# Fitting an antibody to an acidic helical site

This site mixes nonpolar side chains on helices with many aspartates and glutamates, so a binder must cover the oily patches without burying charges unpaired. The target is the Mu-like prophage FluMu N-terminal domain-containing protein, and the binder is an antibody Fv. All structures and binding effects here are computed, not measured.

Target: MTDNTVRVRVAGSQFRFDREQFTRDDTLEVLERVAAKHPNTLEPVDSDDGDEEDDDIEPIPEDELDPHPSELTVDELETRLGNVDDLELLHGILEAEQSNKKRDTAVDSITGRLAELEG

Starting design: VH: EVQLVQSGAEVKKPGASVKVSCKASGYTGRYYFIHWVRQAPGQGLEWIGGILLPTEYSYYRRKFQGRVTMTADTSTSTVYMELSSLRSEDTAVYYCARLRRRKGYKRRRSDYWGQGTLVTVSS VL: DVQVTQSPSSLSASVGDRVTITCRSSQSKPSRSGRTTYSWYLHKPGKAPQLLIYDTSILESGVPDRFSGSGSGTDFTLTISSLQPEDFATYYCLQKKNFLQTFGQGTKVEIK

Predicted starting complex, target first:
């Protein structure tokens, strides 16, 4: 029975599949269940990620934020930020905070999370 | 590809200020951090601070708070670091850098470092 | 005001040796707003620092697989499985916590 495939990148030093050997950063198509069996060795990519060094960030528009940062205390916002790995969402949250309450501790927390991810 | 090109070496007297530039060539995107790191002779690498573009929100290690200012000119893709009240211990090579993104984000971003700028502070 | 301490401060080794460098943070608690991650850099005189390992254990593209990283909590390790002549350099760990970056003091690896 054939299931859906997913494009993955070899994150380990090498990966052997279907009698072929792949090395770090090679990409290949595998069944979703094969990718699930090797979560530390194979990581998912979309079709655009393999060759791009830079990208544009499109912040999530303020009216699409749920919850909006103004609806949260700084402590609640910090808790939310700990679970967010999406740069477009984080930049959206930052722009919304800066154009509304503009709380110094909130801006610090959002920017700190961005720094952990953006490098 | 992105390259970071820094301004040339500087010789300063104690008490003066220095402003080092870091120009990005190639497309960097609109949203990124530039960090500044220095190395004094015989010493290790020391992070000074960083600046988030395009907001120019900047943050500094406590040791430098009050003496360092980071700014940007987005029209020229250039970031500046100004260090004031210079002392002899500020003699160092100063680097700007755009650091590697964390694993798992959908687009990879490599580490990019400037070539370094020697600042010499001497009487 | 996290301190990050590397051990040893320096070492001499021969080509082919296994080299282990450790990095220890003065704090064991993660930040409330985010995650603490570690990177390892190689630095040679007159050159910019070169990233080797990021997110504690992930090898940067183009870096030879003789380099590996591991660790958890406050203790983190860079291992070079078989030292090569080009590996003569000073090595730094970098802690990323919130917006702060903290380098260890460095480990100078000299090839005899």
């Amino acid at each position: 029975m054939t299931d859906n495939t997913v494009r993955v990148r070899v994150a380990g030093s090498q990966f052997r599949f279907d009698r072929e050997q792949f090395t770090r950063d090679d990409t290949l198509e595998v069944l979703e269940r094969v990718a699930a069996k090797h979560p530390n060795t194979l990581e998912p990519v979309d079709s655009d990620d393999g060759d791009e060094e830079d990208d544009d960030i499109e912040p999530i528009p303020e009216d699409e934020l749920d919850p909006h940062p103004s609806e949260l205390t700084v402590d609640e916002l910090e808790t939310r930020l700990g679970n967010v790995d999406d740069l477009e969402l984080l930049h959206g949250i930052l722009e919304a905070e800066q154009s509304n309450k503009k709380r110094d501790t909130a801006v610090d927390s959002i920017t700190g999370r961005l720094a952990e991810l953006e490098g | 590809e992105v390259q970071l090109v820094q301004s040339g070496a500087e010789v300063k007297k104690p008490g003066a200020s220095v402003k080092v530039s870091c120009k990005a060539s190639g497309y960097t995107g609109r949203y990124y951090f530039i960090h500044w790191v220095r190395q004094a002779p015989g010493q290790g690498l020391e992070w000074i601070g960083g600046i988030l573009l395009p907001t120019e929100y900047s943050y500094y290690r406590r040791k430098f708070q009050g003496r360092v200012t980071m700014t940007a000119d987005t029209s020229t893709s250039t970031v500046y670091m100004e260090l004031s009240s210079l002392r002899s211990e500020d003699t160092a090579v100063y680097y700007c850098a755009r650091l590697r993104r964390r694993k798992g984000y959908k687009r990879r971003r490599s580490d990019y470092w400037g070539q370094g700028t020697l600042v010499t502070v001497s009487s | 005001d996290v301190q990050v301490t590397q051990s040893p401060s320096s070492l001499s080794a021969s080509v082919g040796d296994r080299v282990t460098i450790t990095c220890r943070s003065s704090q064991s608690k993660p930040s409330r707003s985010g995650r603490t991650t570690y990177s390892w850099y190689l630095h040679k005189p007159g050159k910019a620092p070169q990233l080797l390992i990021y997110d504690t254990s992930i090898l940067e593209s183009g870096v030879p697989d003789r380099f590996s990283g591991s660790g958890s909590g406050t203790d983190f390790t860079l291992t070079i499985s078989s030292l090569q002549p080009e590996d003569f350099a000073t090595y730094y760990c970098l802690q990323k916590k919130n917006f702060l970056q903290t380098f260890g003091q460095g480990t100078k690896v000299e090839i005899k």

H: and L: mark the binder's heavy and light chains; target residues have no prefix. Numbering runs sequentially along each chain, without an antibody numbering scheme.

## 1. H:P54S + L:F99T

In the starting design, H:P54 has no steady contact and L:F99 rests against G112. With these changes, would predicted binding get stronger?

Yes, it would, and this variant becomes the current lead. L:T99 sits against T111 and A115, H:S54 grazes H91, and H:R30 gains a salt bridge to E95. The smaller threonine may let the helix settle, though removing proline could also help.

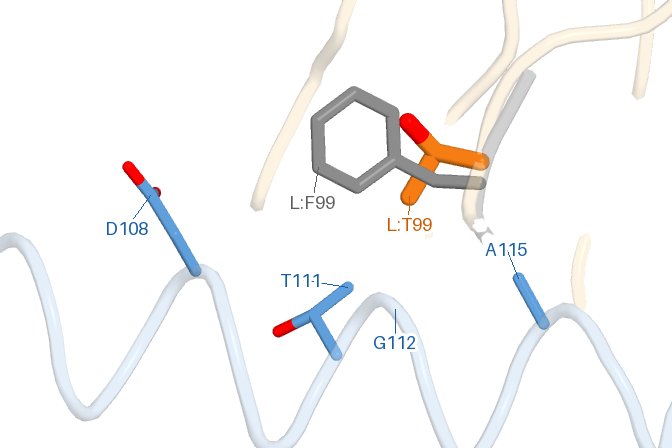
L:F99T, with the old side chain gray, the new one orange, and target residues T111, G112 and A115 blue. Throughout, dashed lines are the polar contacts of just the one model drawn; only those that persist from model to model count as bonds in the text.

## 2. H:K103R

H:K103, in CDR-H3, has no steady partner. Does modelled binding get worse or better?

Most likely neither, so the lead stands. The pose shifts, but arginine keeps the charge and likewise finds no lasting contact.

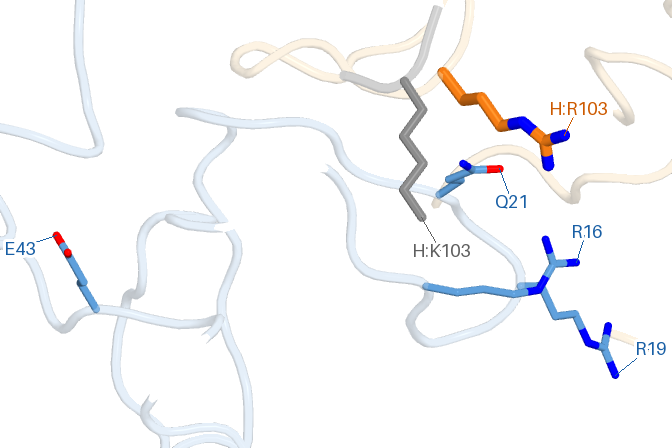
H:K103R with target R16, R19, Q21 and E43.

## 3. H:R101K + L:R35K

H:R101 forms salt bridges with D55 and E118, and L:R35 with D85. Which is predicted to bind more tightly, variant or lead?

Neither; they look equivalent, and the lead stays. H:K101 pairs with D54 instead, while L:K35 loses D85. The acidic loop may offer interchangeable partners for a positive charge.

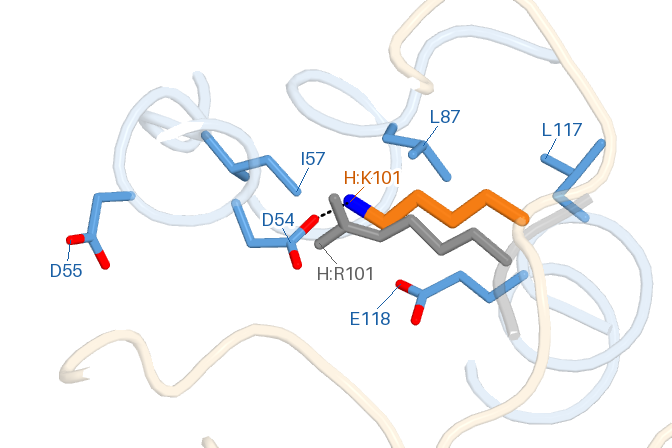
H:R101K with target D54, D55, L87 and E118.

## 4. H:R107I + H:R109A

In CDR-H3, H:R107 lies against D55, while H:R109 bonds to E118's side chain and backbone. If both are replaced, does predicted binding go down?

Yes, it drops. Neither replacement holds a firm contact, and H:R101 also loses its E118 salt bridge. Removing positive charge beside these acids is the likely cost.

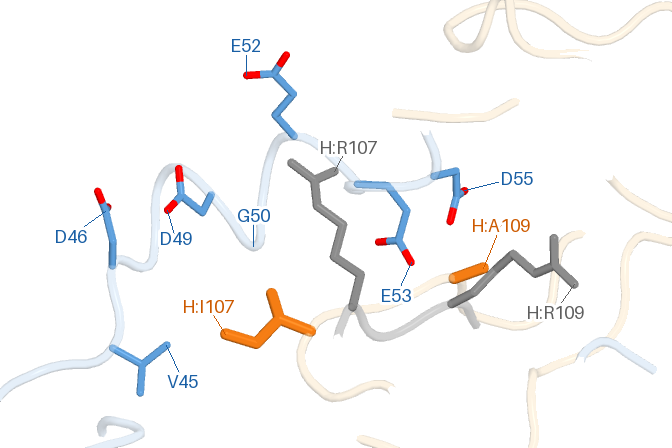
H:R107I + H:R109A with target E52, E53 and D55.

## 5. H:L52V + H:R109S

H:L52, in CDR-H2, brushes H91, L94 and L114; H:R109 pairs with E118. Does this variant lose predicted affinity?

Yes, a great deal. The pose shifts, H:V52 only skims L94 and T111, and H:S109 has no steady partner. The lost salt bridge and the shorter nonpolar side chain may both contribute.

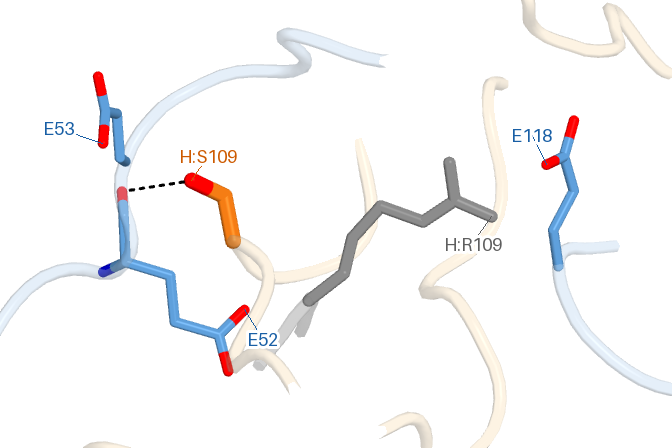
H:R109S with target E52, E53 and E118.

## 6. H:Y57T

H:Y57, in CDR-H2, covers V107, D108 and T111 and hydrogen-bonds to D108. Would threonine strengthen modelled binding?

No, it would stay about the same, so tyrosine remains. H:T57 just reaches Q98, but in the shifted pose H:Y59 meets T111 and H:R100 bonds to G119 backbone to backbone, perhaps compensating.

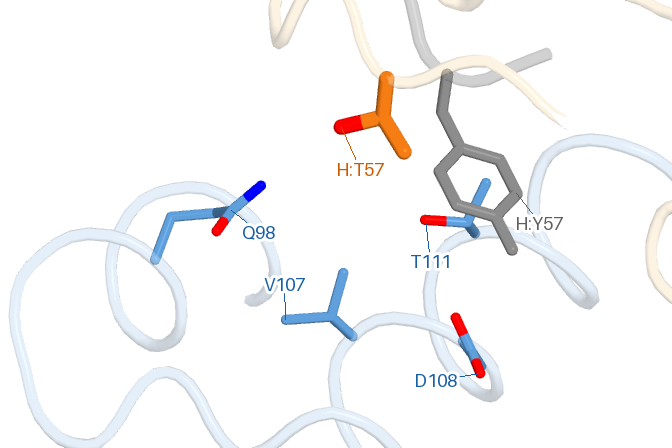
H:Y57T with target Q98, V107, D108 and T111.

## 7. H:Y105K

H:Y105, in CDR-H3, leans on L87. Is binding expected to get worse or better with lysine?

Most likely neither, and the lead is unchanged. As the pose shifts, H:K105 forms a salt bridge with E88, apparently an even trade for the nonpolar contact.

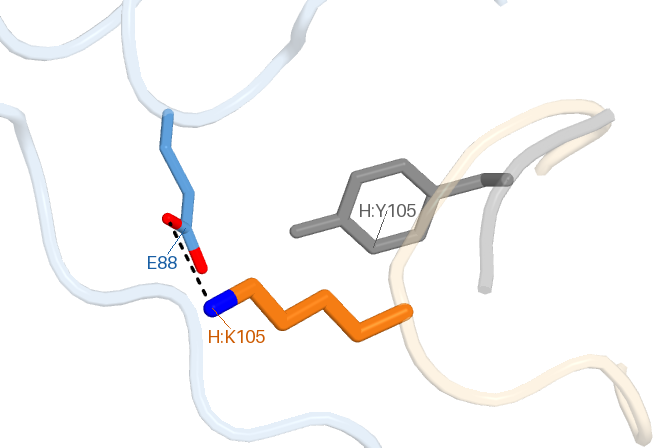
H:Y105K with target E88, the old binder overlaid on the new pose.

## 8. H:S110F

H:S110, in CDR-H3, hydrogen-bonds to E53. Which has the tighter computed binding, variant or lead?

The lead does. H:F110 merely grazes E52 and D54, and H:R101 loses its D55 salt bridge. A bulky ring with no hydroxyl probably suits this acidic loop poorly.

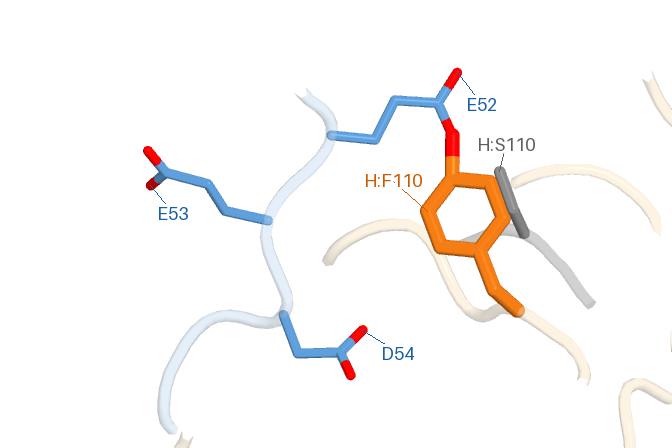
H:S110F with target E52, E53 and D54.

## 9. H:L52T + H:R108E

H:L52 lightly touches H91, L94 and L114, and H:R108 brushes E53. Does predicted binding go down with these changes?

Yes, it drops sharply. The pose shifts, and neither new residue makes a steady contact. Glutamate may be repelled by the acidic target, and threonine offers less nonpolar surface than leucine; their effects cannot be separated.

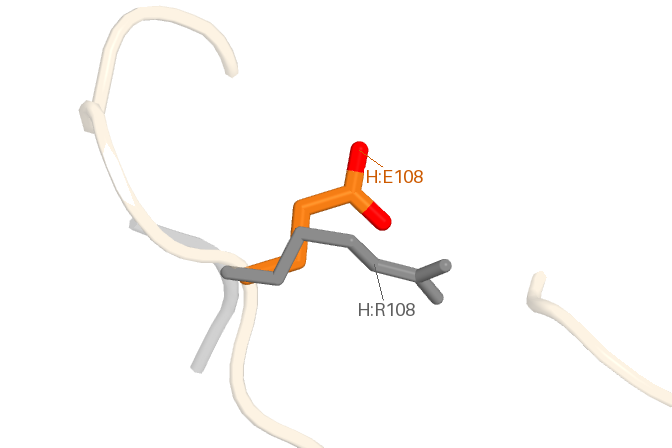
H:R108E, the old binder overlaid on the new pose, with no target residue near enough to draw.

## 10. H:R107N + L:T99E

H:R107 contacts D55, while L:T99, in CDR-L3, sits against T111 and A115. Does the variant lose modelled affinity?

Yes, affinity is lost. Both replacements make only glancing contacts in a shifted pose. Each makes the binder more negative, which probably works against it here.

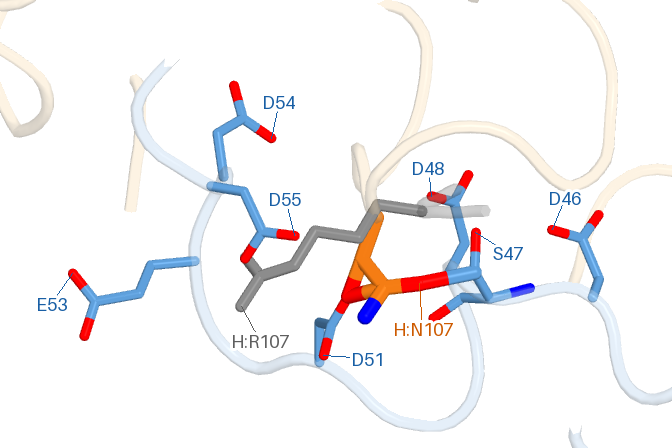
H:R107N with target D48, E53, D54 and D55.

## 11. H:F33Y + L:S33N

H:F33, in CDR-H1, nestles among T111, L114, A115 and E118; L:S33 hydrogen-bonds to E116. Would these changes strengthen predicted binding?

No, it would weaken instead. H:Y33 keeps most of the packing and bonds to T111's backbone, but L:N33 loses the E116 bond. That loss, or the cost of burying a hydroxyl, may be responsible.

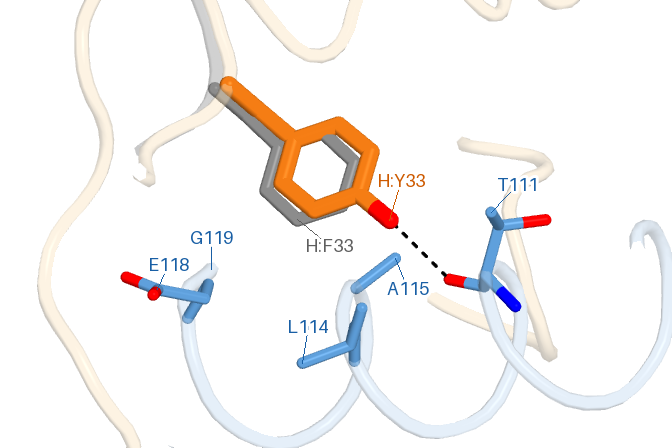
H:F33Y with target T111, L114, A115 and E118.

## 12. H:F33W + L:T99S

Both old residues touch T111 and A115, and H:F33 also reaches L114 and E118. Does computed binding get worse or better?

Worse, most likely. H:W33 loses L114 and E118, L:S99 only skims the helix, and the arginine salt bridges to E118 disappear. Tryptophan may be too large, serine too small, or both.

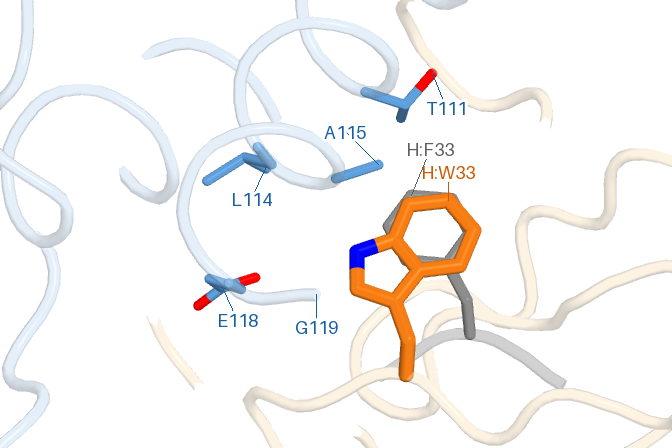
H:F33W with target T111, L114, A115 and E118.

## 13. H:Y27K + L:Q101W

H:Y27, in CDR-H1, lies along D54 and D55, bonding to the latter's backbone; L:Q101 has no steady target contact. Which is predicted to bind more tightly, variant or lead?

The variant, which becomes the current lead. H:K27 only brushes D55, and L:W101 finds no target partner. In the shifted pose, H:G29's backbone bonds to D55, and H:H35 switches from G119 to E118. Added positive charge or the repositioning may help, but the new side chains' contacts do not explain the gain.

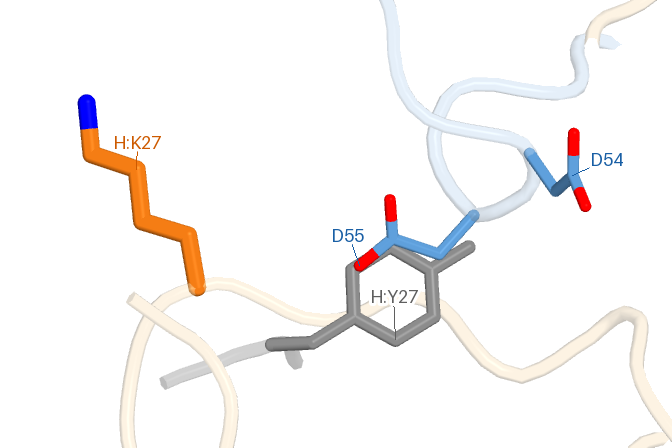
H:Y27K with target D54 and D55.

## 14. H:F33S + L:K96Q

H:F33 covers T111, L114, A115 and E118, and L:K96 bonds to E118's backbone. Does modelled binding go down without them?

Yes, steeply. The pose shifts, H:S33 barely reaches the target, and L:Q96 loses the bond. Serine probably leaves a gap where the ring sat, though the lost lysine may matter too.

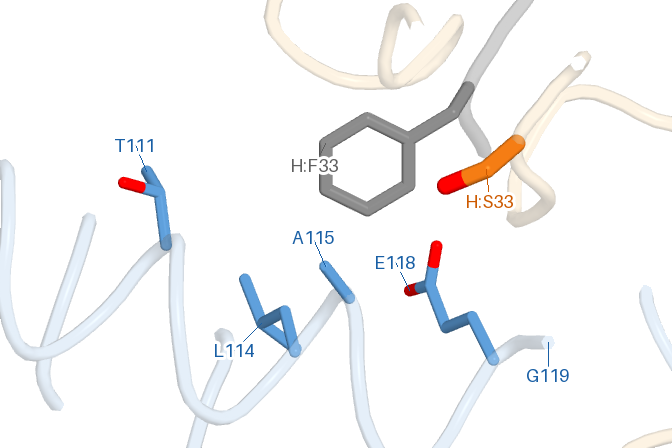
H:F33S with target T111, L114, A115 and E118.

## 15. H:R108L

In the current lead, H:R108 of CDR-H3 rests on G119 and bonds to its backbone. Does the variant lose predicted affinity?

No, it gains affinity and becomes the current lead. H:L108 settles against E29 in a shifted pose, and H:R107 leaves the like-charged R9. New packing and reduced repulsion plausibly outweigh the lost bond.

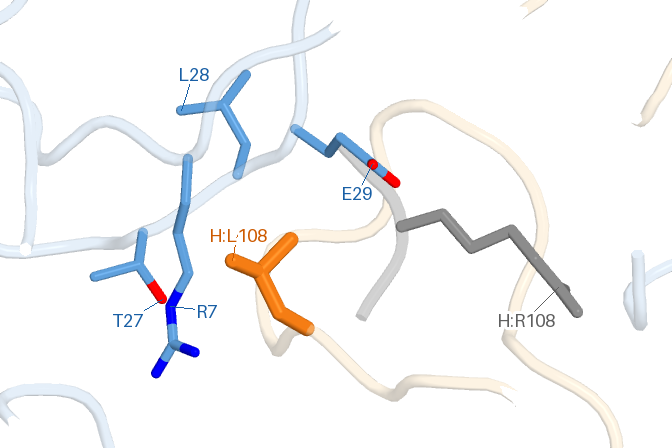
H:R108L with target R7, T27, L28 and E29, the old binder overlaid on the new pose.

## 16. H:T55D + H:Y105W

H:T55, in CDR-H2, contacts L94 and Q98; H:Y105 leans on L87 and hydrogen-bonds to E88. Would these changes strengthen computed binding?

No, it would weaken greatly. H:D55 keeps its contacts and adds a bond to Q98, but the pose shifts, H:W105 holds nothing steadily, and H:R102 loses its D85 salt bridge. A charge beside nonpolar L94, an oversized ring, or both could be the cause.

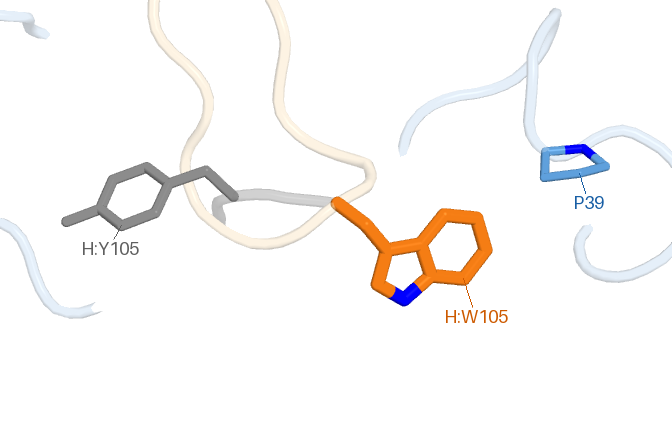
H:Y105W with target P39, the old binder overlaid on the new pose.

## What this target wants

The best design carries H:Y27K + H:P54S + H:R108L + L:F99T + L:Q101W. It is predicted to bind far better than the start, with moderate confidence in the modelled interface.

Final design: VH: EVQLVQSGAEVKKPGASVKVSCKASGKTGRYYFIHWVRQAPGQGLEWIGGILLSTEYSYYRRKFQGRVTMTADTSTSTVYMELSSLRSEDTAVYYCARLRRRKGYKRLRSDYWGQGTLVTVSS VL: DVQVTQSPSSLSASVGDRVTITCRSSQSKPSRSGRTTYSWYLHKPGKAPQLLIYDTSILESGVPDRFSGSGSGTDFTLTISSLQPEDFATYYCLQKKNTLWTFGQGTKVEIK

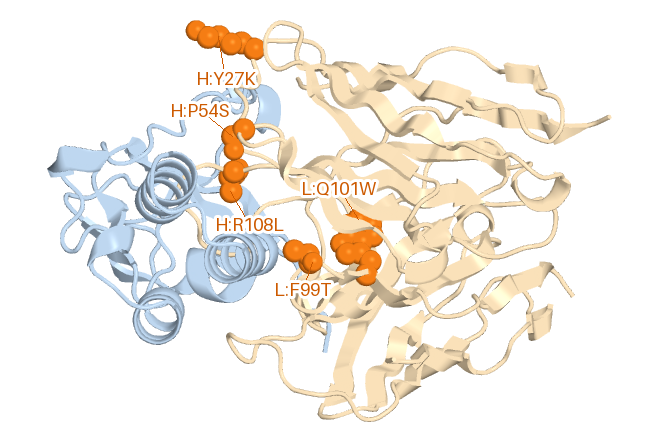
The final complex, with the target pale blue, the binder pale orange and the changed side chains as orange spheres.

Against the helices, the predictions favor closely fitting, uncharged side chains: phenylalanine at H:33, leucine at H:52 and threonine at L:99, although each was tested only in paired changes. Polar contacts surround them, with H:R30 and H:Y31 holding E95, L:S33 holding E116, and H:H35 and L:K96 holding E118.

In CDR-H3, they favor keeping arginine at H:107 and H:109 and serine at H:110, near the acidic loop. Positive charge is not preferred everywhere, since leucine does better at H:108. The changes to avoid, on these predictions, are adding acidic residues, resizing the ring at H:33, shortening H:L52 and placing a bulky nonpolar group at H:110.